Student: The target is a cell wall hydrolase from Caulobacteraceae: MDDASLLALCAFQEAAGEPDDGVAAIARVVLNRMARRYASDGAIAGTVLAPDQFSWTAFEMVGGRYRRVCHTPAEVAVRADGLLSKAQNFTSQWARVQRIIREVRAGAYVGPEYDRLTDQVVLYLNPRLSQATWANPARHVCDIGRHSFYRA

The starting nanobody, numbered sequentially along its chain, is: QVQLQESGGGLVQAGGSLRLSCAASGRTFSRTPMGWFRQAPGKEREFVAAVTASGVDTYYADSVKGRFTISRDNAKNTVFLQMNSLKPEDTAVYYCAGIALVGGILHIDMPQYWGKGTQVTVSS

Co-folded model of the target and the binder:
Amino acid sequence: MDDASLLALCAFQEAAGEPDDGVAAIARVVLNRMARRYASDGAIAGTVLAPDQFSWTAFEMVGGRYRRVCHTPAEVAVRADGLLSKAQNFTSQWARVQRIIREVRAGAYVGPEYDRLTDQVVLYLNPRLSQATWANPARHVCDIGRHSFYRA
Amino acid sequence: QVQLQESGGGLVQAGGSLRLSCAASGRTFSRTPMGWFRQAPGKEREFVAAVTASGVDTYYADSVKGRFTISRDNAKNTVFLQMNSLKPEDTAVYYCAGIALVGGILHIDMPQYWGKGTQVTVSS
Repeated sequence: MDDASLLALCAFQEAAGEPDDGVAAIARVVLNRMARRYASDGAIAGTVLAPDQFSWTAFEMVGGRYRRVCHTPAEVAVRADGLLSKAQNFTSQWARVQRIIREVRAGAYVGPEYDRLTDQVVLYLNPRLSQATWANPARHVCDIGRHSFYRA
Repeated sequence: QVQLQESGGGLVQAGGSLRLSCAASGRTFSRTPMGWFRQAPGKEREFVAAVTASGVDTYYADSVKGRFTISRDNAKNTVFLQMNSLKPEDTAVYYCAGIALVGGILHIDMPQYWGKGTQVTVSS
């Protein structure tokens, strides 16, 4: 899977239902992690597929419960390829995500909420669905859609 | 693979205390963040409290903060909920659950497995 497709897949899995600025923000977090070596080897694959960093890589909903379905890097790679094929069937949303990702990678994406992000933003969560000890007011940068974004 | 059994529920007067226990079977308990959820009649199941696998970090819903304490004993494969200053609005079935931890985030919307529940009734 090429880097552009992998980054687009990550944003699709994390934020397809979010505003454009929210989709762009996920891509920005991945790029910031790469630049800062935060849970990253400096490559898109080594950031997006890093163990236990993005739940879609290893978990799925089965019978109303979330289950870990991948235990090895090889299984994660196979799962990612399968999810790419499924994402491509959502033609409009996939094209939208790909455009946003292309613009973010080129440094061309602009949005009023997205523009509040800084190069230090490497963390996010949905505060209605998740909790984390690092999600405190001193680290908070902005909210975009249903996600709250944080510096390390 | 993992079975959870809650106990310690019952009838208690407002202002009283109860201690809930959740016994787990399975080899992965000590590596699994655990939580308590509750469901009152006619309402959706809601998050109450969670604790990380190590027991170091705890999380609470605003409605119970300061009154409830979650803890765990990994040697006994047990998680506990100490409930103090109970109110009639705490009346619910309480469920123990395993929770996913990904990227330093407890995904309270991603329970991996549930117990059968124990009834807590707080009378005025």

Tutor: Every structure and outcome here is a computed prediction, with no laboratory measurement behind it.

Student: What does P33A do in the binder's CDR1?

Tutor: It is predicted to stabilize the complex and becomes the baseline. The starting design has no reliable docking position, whereas this variant does. A33 makes no consistent target contact, so the benefit may be indirect, perhaps from freeing a backbone that proline constrains.

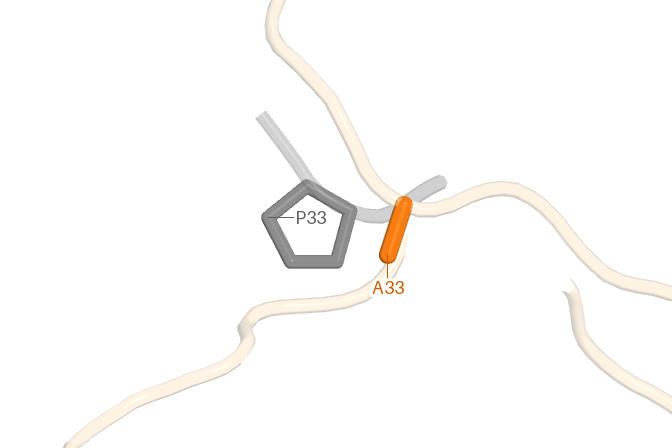
P33A, with no target residue near enough to draw; close-ups show old side chains gray, new ones orange and target residues blue. Here and below, any dashes link polar atoms that lie close in one sampled model; only those that persist from model to model count as bonds in the text.

Student: And G104D, in CDR3?

Tutor: Predicted affinity is higher, so the edit carries forward. Glycine only grazes target Q131, A132 and W134, while aspartate packs against W134 and hydrogen-bonds to it. That plausibly outweighs the loss of a backbone hydrogen bond between binder Q112 and target R65.

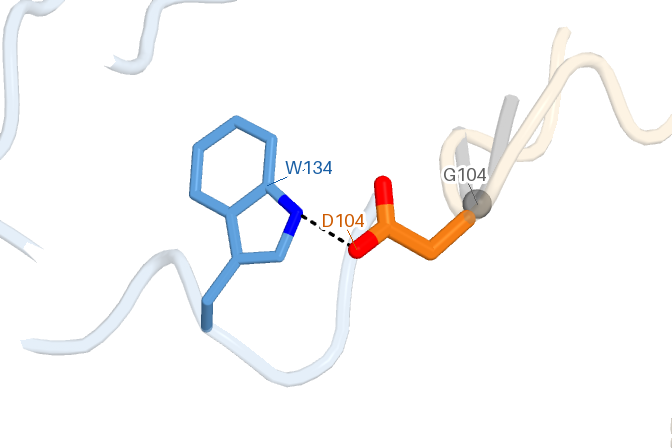
G104D beside target W134.

Student: What about I108L with D109I, further along CDR3?

Tutor: This variant is expected to be a much weaker binder, and we drop it. In the baseline, both residues pack on target L129 and form backbone-to-backbone hydrogen bonds with it, and I108 also lies against target S130 and Q131. The variant has no dependable pose, and neither edit can be blamed individually.

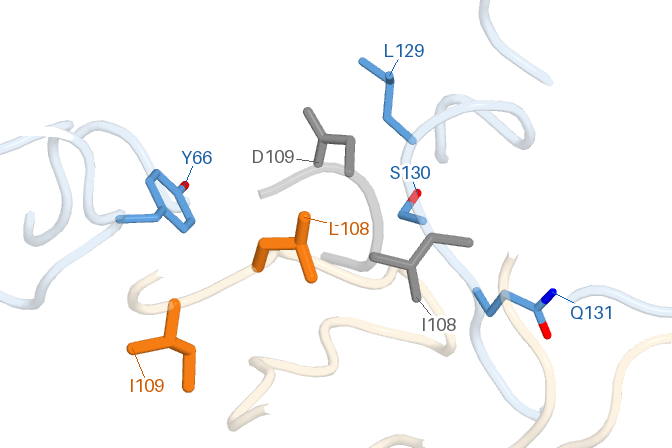
I108L and D109I overlaid on the earlier pose, with target Y66, L129, S130 and Q131.

Student: How does I105V fare in the same loop?

Tutor: Predicted affinity is essentially unchanged, so the baseline keeps isoleucine. Both side chains pack on target W134, suggesting that isoleucine's extra carbon is dispensable. The backbone hydrogen bond between binder Q112 and target R65 returns without a clear benefit.

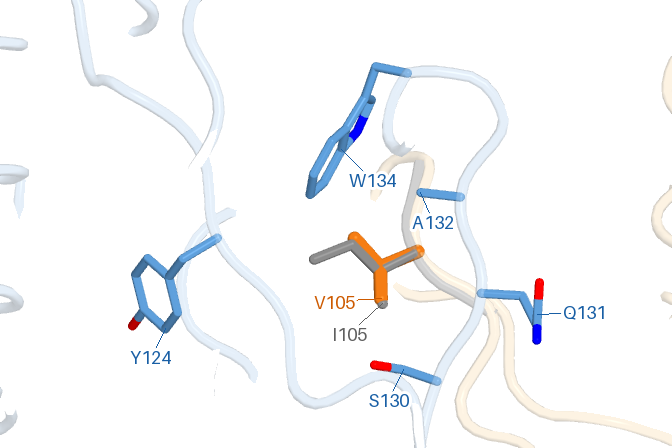
I105V among target Y124, S130, Q131, A132 and W134.

Student: Suppose we combine I105L with D57T in CDR2?

Tutor: The pair is predicted to destabilize the complex severely and is discarded. Binder D57 packs on target T133 and binder I105 on target W134 in the baseline, but the variant cannot be placed reliably. Leucine branches farther from the backbone than isoleucine or valine and may fit poorly, though D57T could equally be responsible.

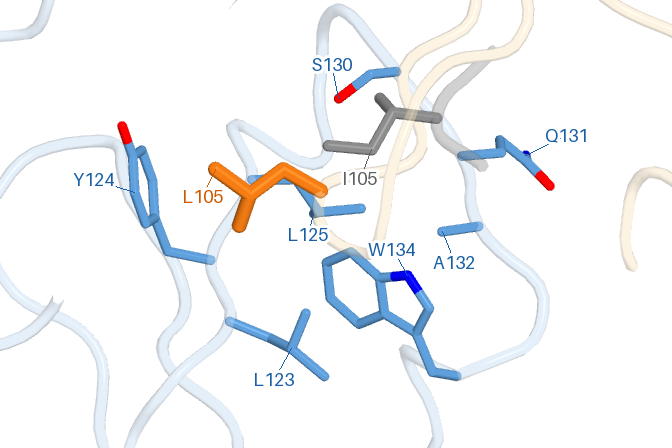
I105L overlaid on the earlier pose, near target L125, Q131, A132 and W134.

Student: What happens with V102H in CDR3?

Tutor: Predicted affinity is lower, so valine stays. It packs against target D52, S55 and F59. Histidine keeps F59 and reaches target Y66 but gives up the others, and binder D104 stops packing on target W134. The larger, more polar ring seems to shift how the loop sits.

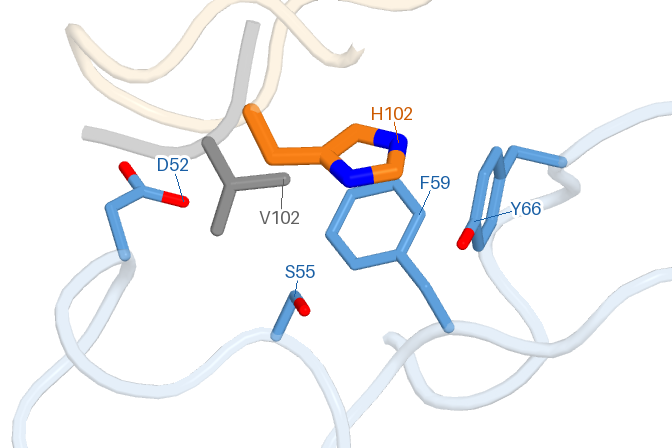
V102H with target D52, S55, F59 and Y66.

Student: And H107G, also in CDR3?

Tutor: It is expected to make a far weaker binder and is set aside. The baseline histidine rests on target Y66, while the glycine variant has no trustworthy pose. Removing the side chain sacrifices that packing and may also leave the loop too flexible.

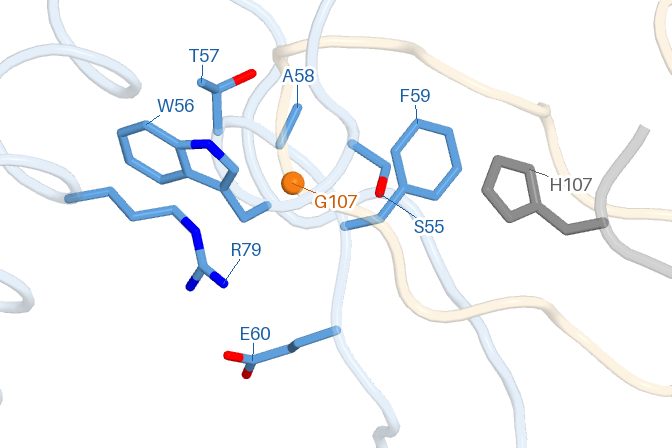
H107G overlaid on the earlier pose, near target S55, W56, F59 and E60.

Student: What does D104Q do?

Tutor: It is predicted to destabilize the complex, so the baseline holds. Aspartate's hydrogen bond and packing with target W134 give way to glancing contact with target Q131, A132 and W134. Glutamine can hydrogen-bond too, but this longer, neutral side chain apparently does not reproduce the arrangement.

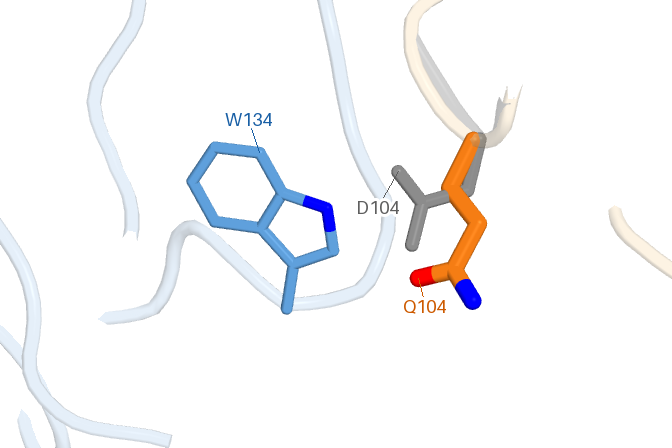
D104Q next to target W134.

Student: How about P111I, late in CDR3?

Tutor: This is expected to be a stronger binder, and it becomes the baseline. Proline has no lasting target contact, whereas I111 forms a backbone-to-backbone hydrogen bond with target Y66. Isoleucine has the backbone NH that proline lacks, which may permit the pairing. Binder A100, V102 and M110 also gain packing on target F59, F54 and S55, respectively, while binder H107 leaves target Y66 and M110 leaves target M61.

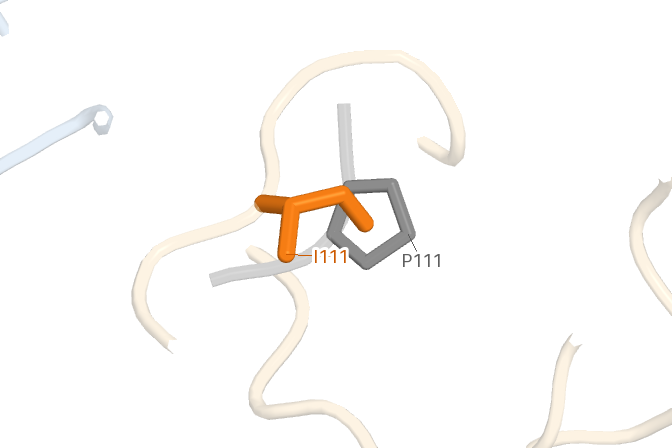
P111I, with no target residue close enough to be drawn.

Student: What if L101M, I105V, H107R and I108F enter CDR3 together?

Tutor: Together they are predicted to stabilize the complex, and all are kept. Binder R107 hydrogen-bonds to target S55, which histidine only brushed. F108 retains the backbone bond to target L129 and extends its packing from there to target S130 and Q131. V105 adds target L125 to its W134 contact, while position 101 stays peripheral, skimming target F59 instead of R68. Binder V102 loses packing on target D52, and binder Q112 on target F59. This step cannot assign credit to any one edit.

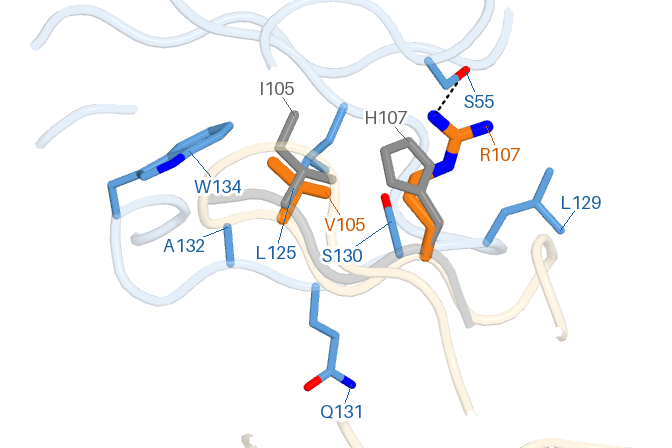
I105V and H107R with target S55, L125, L129, Q131 and W134.

Student: And V102N with D109W?

Tutor: Predicted affinity falls sharply, so neither is adopted. Baseline V102 packs on target F54 and S55, and D109 on target L129, but the variant finds no convincing pose. Asparagine makes a hydrophobic contact polar and tryptophan adds considerable bulk, so either could be at fault.

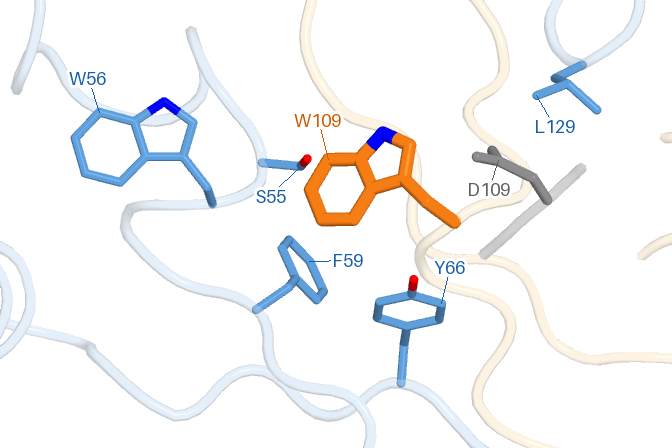
D109W overlaid on the earlier pose, with target S55, W56, F59, Y66 and L129.

Student: What comes of R107T?

Tutor: It is expected to be a weaker binder, and arginine remains. Threonine loses the hydrogen bond to target S55 and only skims target L129 and S130, probably because it lacks the reach. Binder D109 also stops packing on target L129, although binder V102 regains target D52.

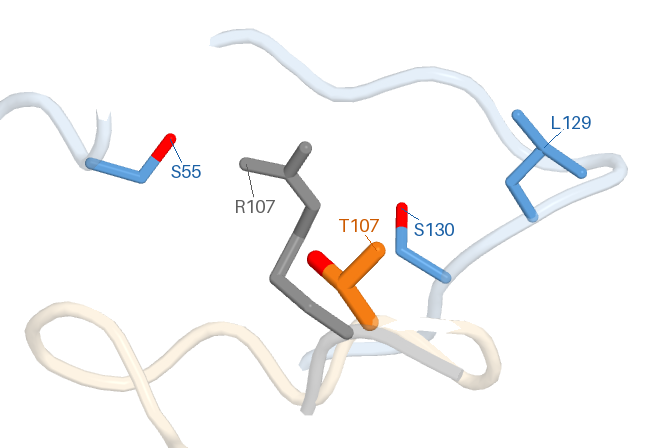
R107T with target S55, L129 and S130.

Student: Does F108Y change anything?

Tutor: Predicted affinity stays about level, and the baseline keeps phenylalanine. Either ring packs across target L129, S130 and Q131, with the backbone bond to L129 intact. The added hydroxyl appears tolerated but finds no hydrogen-bond partner on the target.

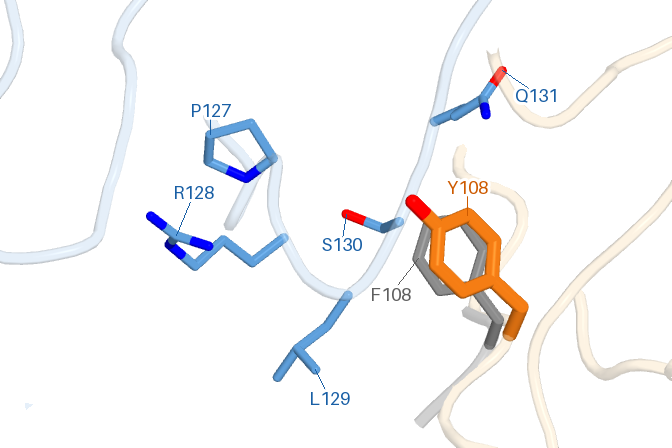
F108Y alongside target P127, R128, L129, S130 and Q131.

Student: What about L106H, in the middle of CDR3?

Tutor: It is predicted to destabilize the complex greatly, so leucine stays. Both residues form a backbone-to-backbone hydrogen bond with target Q131, and the variant even gains a backbone bond between binder Q112 and target R65. The contacts do not explain this loss.

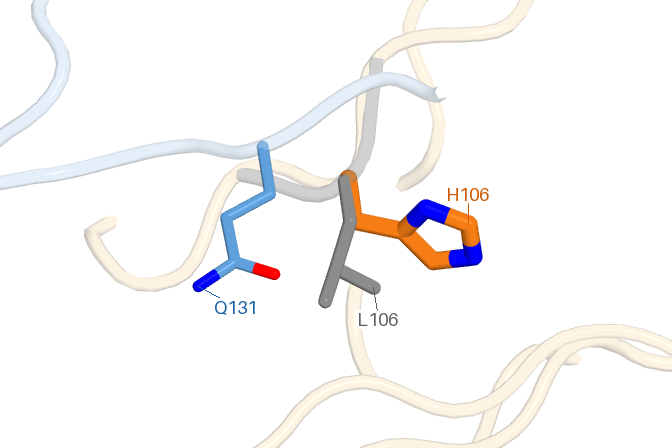
L106H beside target Q131.

Student: How does Y59E in CDR2 fare together with V105Y?

Tutor: Expect a much weaker binder; the baseline is unchanged. Binder Y59 normally lies on target Q131 and T133, and binder V105 against target L125 and W134. The variant has no reliable placement. Trading an aromatic face for a charge could hurt, as could crowding valine's site with a ring, but the effects are not separated.

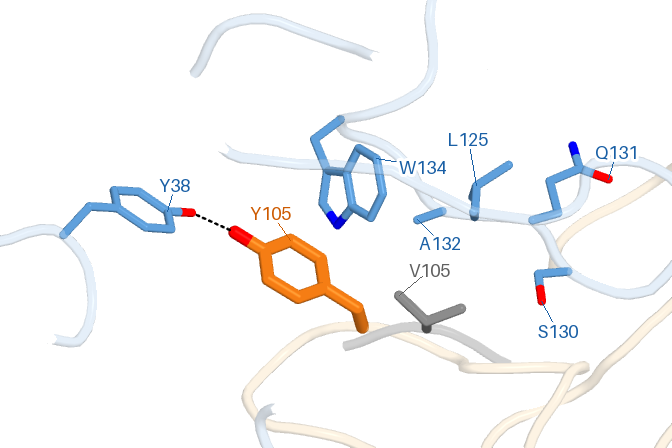
V105Y with target Y38, L125, Q131, A132 and W134.

Student: And M110N in CDR3?

Tutor: Predicted affinity is far lower, and methionine is retained. It packs against target S55, F59 and Y66, a largely aromatic patch suited to a flexible, nonpolar chain. The shorter, polar asparagine packs on target M61 instead. Binder A100 and V102 lose target F59 and F54, respectively, and binder G103 loses its backbone bond with target D52. New contacts from binder L106 to target Q131 and binder R107 to target Y66, including a hydrogen bond from the arginine, evidently fail to compensate.

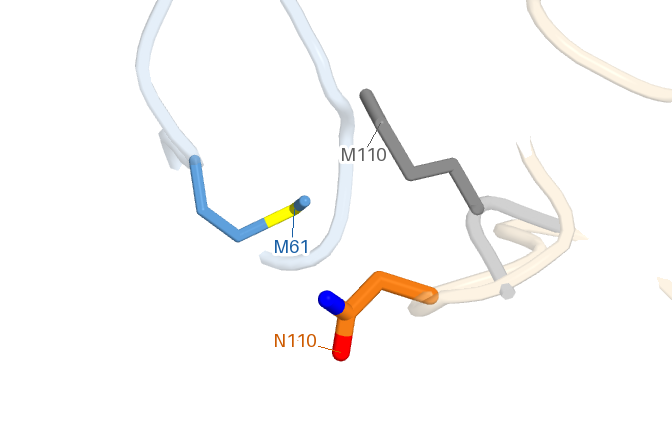
M110N near target M61, with the old binder overlaid on the new pose.

Student: What does L106G do?

Tutor: It is predicted to be strongly destabilizing and is not kept. Baseline L106 bonds to target Q131 through its backbone, which glycine could do in principle, yet no credible pose emerges. Since histidine also fares badly here, leucine may help hold the loop in shape.

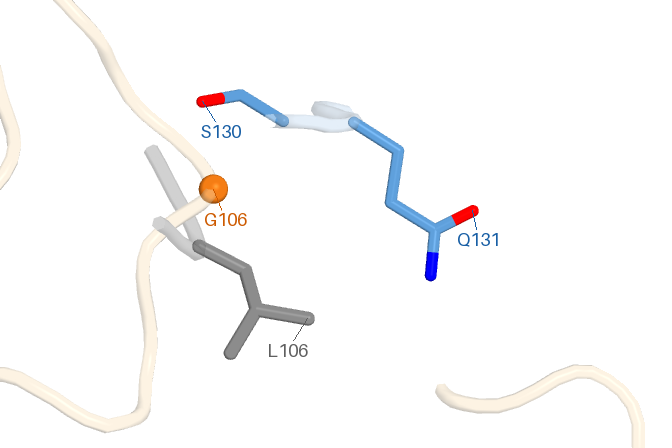
L106G with target S130 and Q131.

Student: What about D104G with Y113F, at the end of CDR3?

Tutor: Predicted affinity is higher, and this becomes the baseline. Restoring glycine gives up the hydrogen bond to target W134, leaving faint contact with target A132 and W134. Position 113 just grazes target R65 with either ring. These contacts do not account for the gain, and neither edit is isolated. Aspartate's earlier advantage may depend on the surrounding loop, or Y113F may offset its loss.

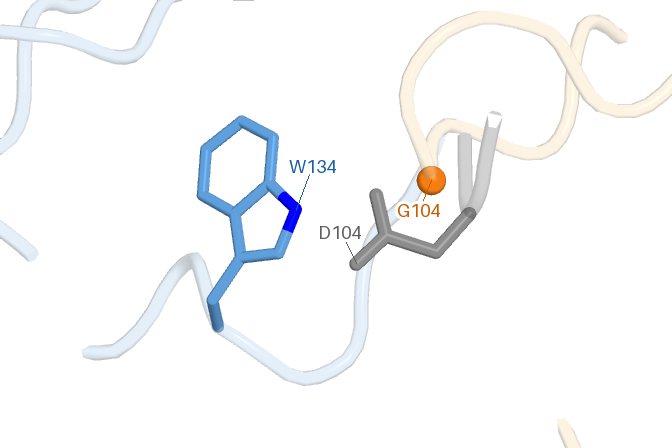
D104G near target W134.

Student: Which design is best overall?

Tutor: That one. It has a confidently modelled interface and is expected to be a far stronger binder than the start. It carries P33A, L101M, I105V, H107R, I108F, P111I and Y113F, with position 104 back at glycine.

Its sequence is: QVQLQESGGGLVQAGGSLRLSCAASGRTFSRTAMGWFRQAPGKEREFVAAVTASGVDTYYADSVKGRFTISRDNAKNTVFLQMNSLKPEDTAVYYCAGIAMVGGVLRFDMIQFWGKGTQVTVSS

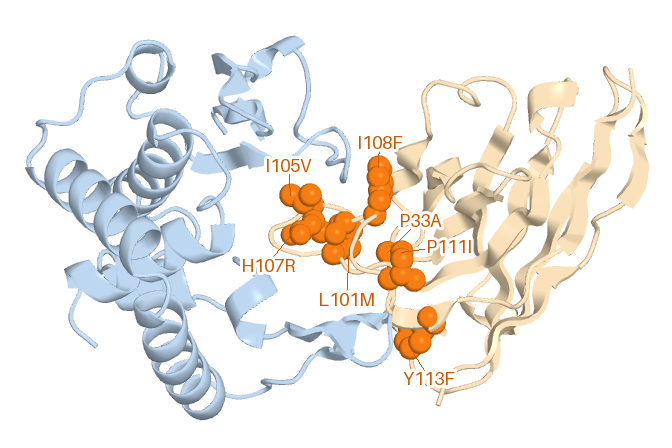
The final complex, with the target pale blue, the binder pale orange and side chains that differ from the start as orange spheres.

Student: So what does this target want from a binder?

Tutor: The predictions favor a CDR3 that pairs its backbone with the target's: binder G103 with target D52, L106 with target Q131, F108 with target L129 and I111 with target Y66. Beside it, binder D57 and Y59 pack around target T133, and framework Y60 makes a backbone hydrogen bond to target Q131.

For side chains, they favor compact hydrophobic residues at binder 102, against target F54 and S55, and at 105, against target L125 and W134. They also favor leucine at 106, phenylalanine or tyrosine at 108, and methionine at 110 to cover target F59 and Y66. Arginine does better than threonine at 107, although its bond to target S55 is not evident in the final model. Aspartate remains at 109, against target L129, where replacements appear only in paired edits that fare badly.

The predictions disfavor proline at binder 33 and 111, glycine at 106 and 107, histidine at 102 and 106, glutamine at 104, and asparagine in place of the methionine at 110.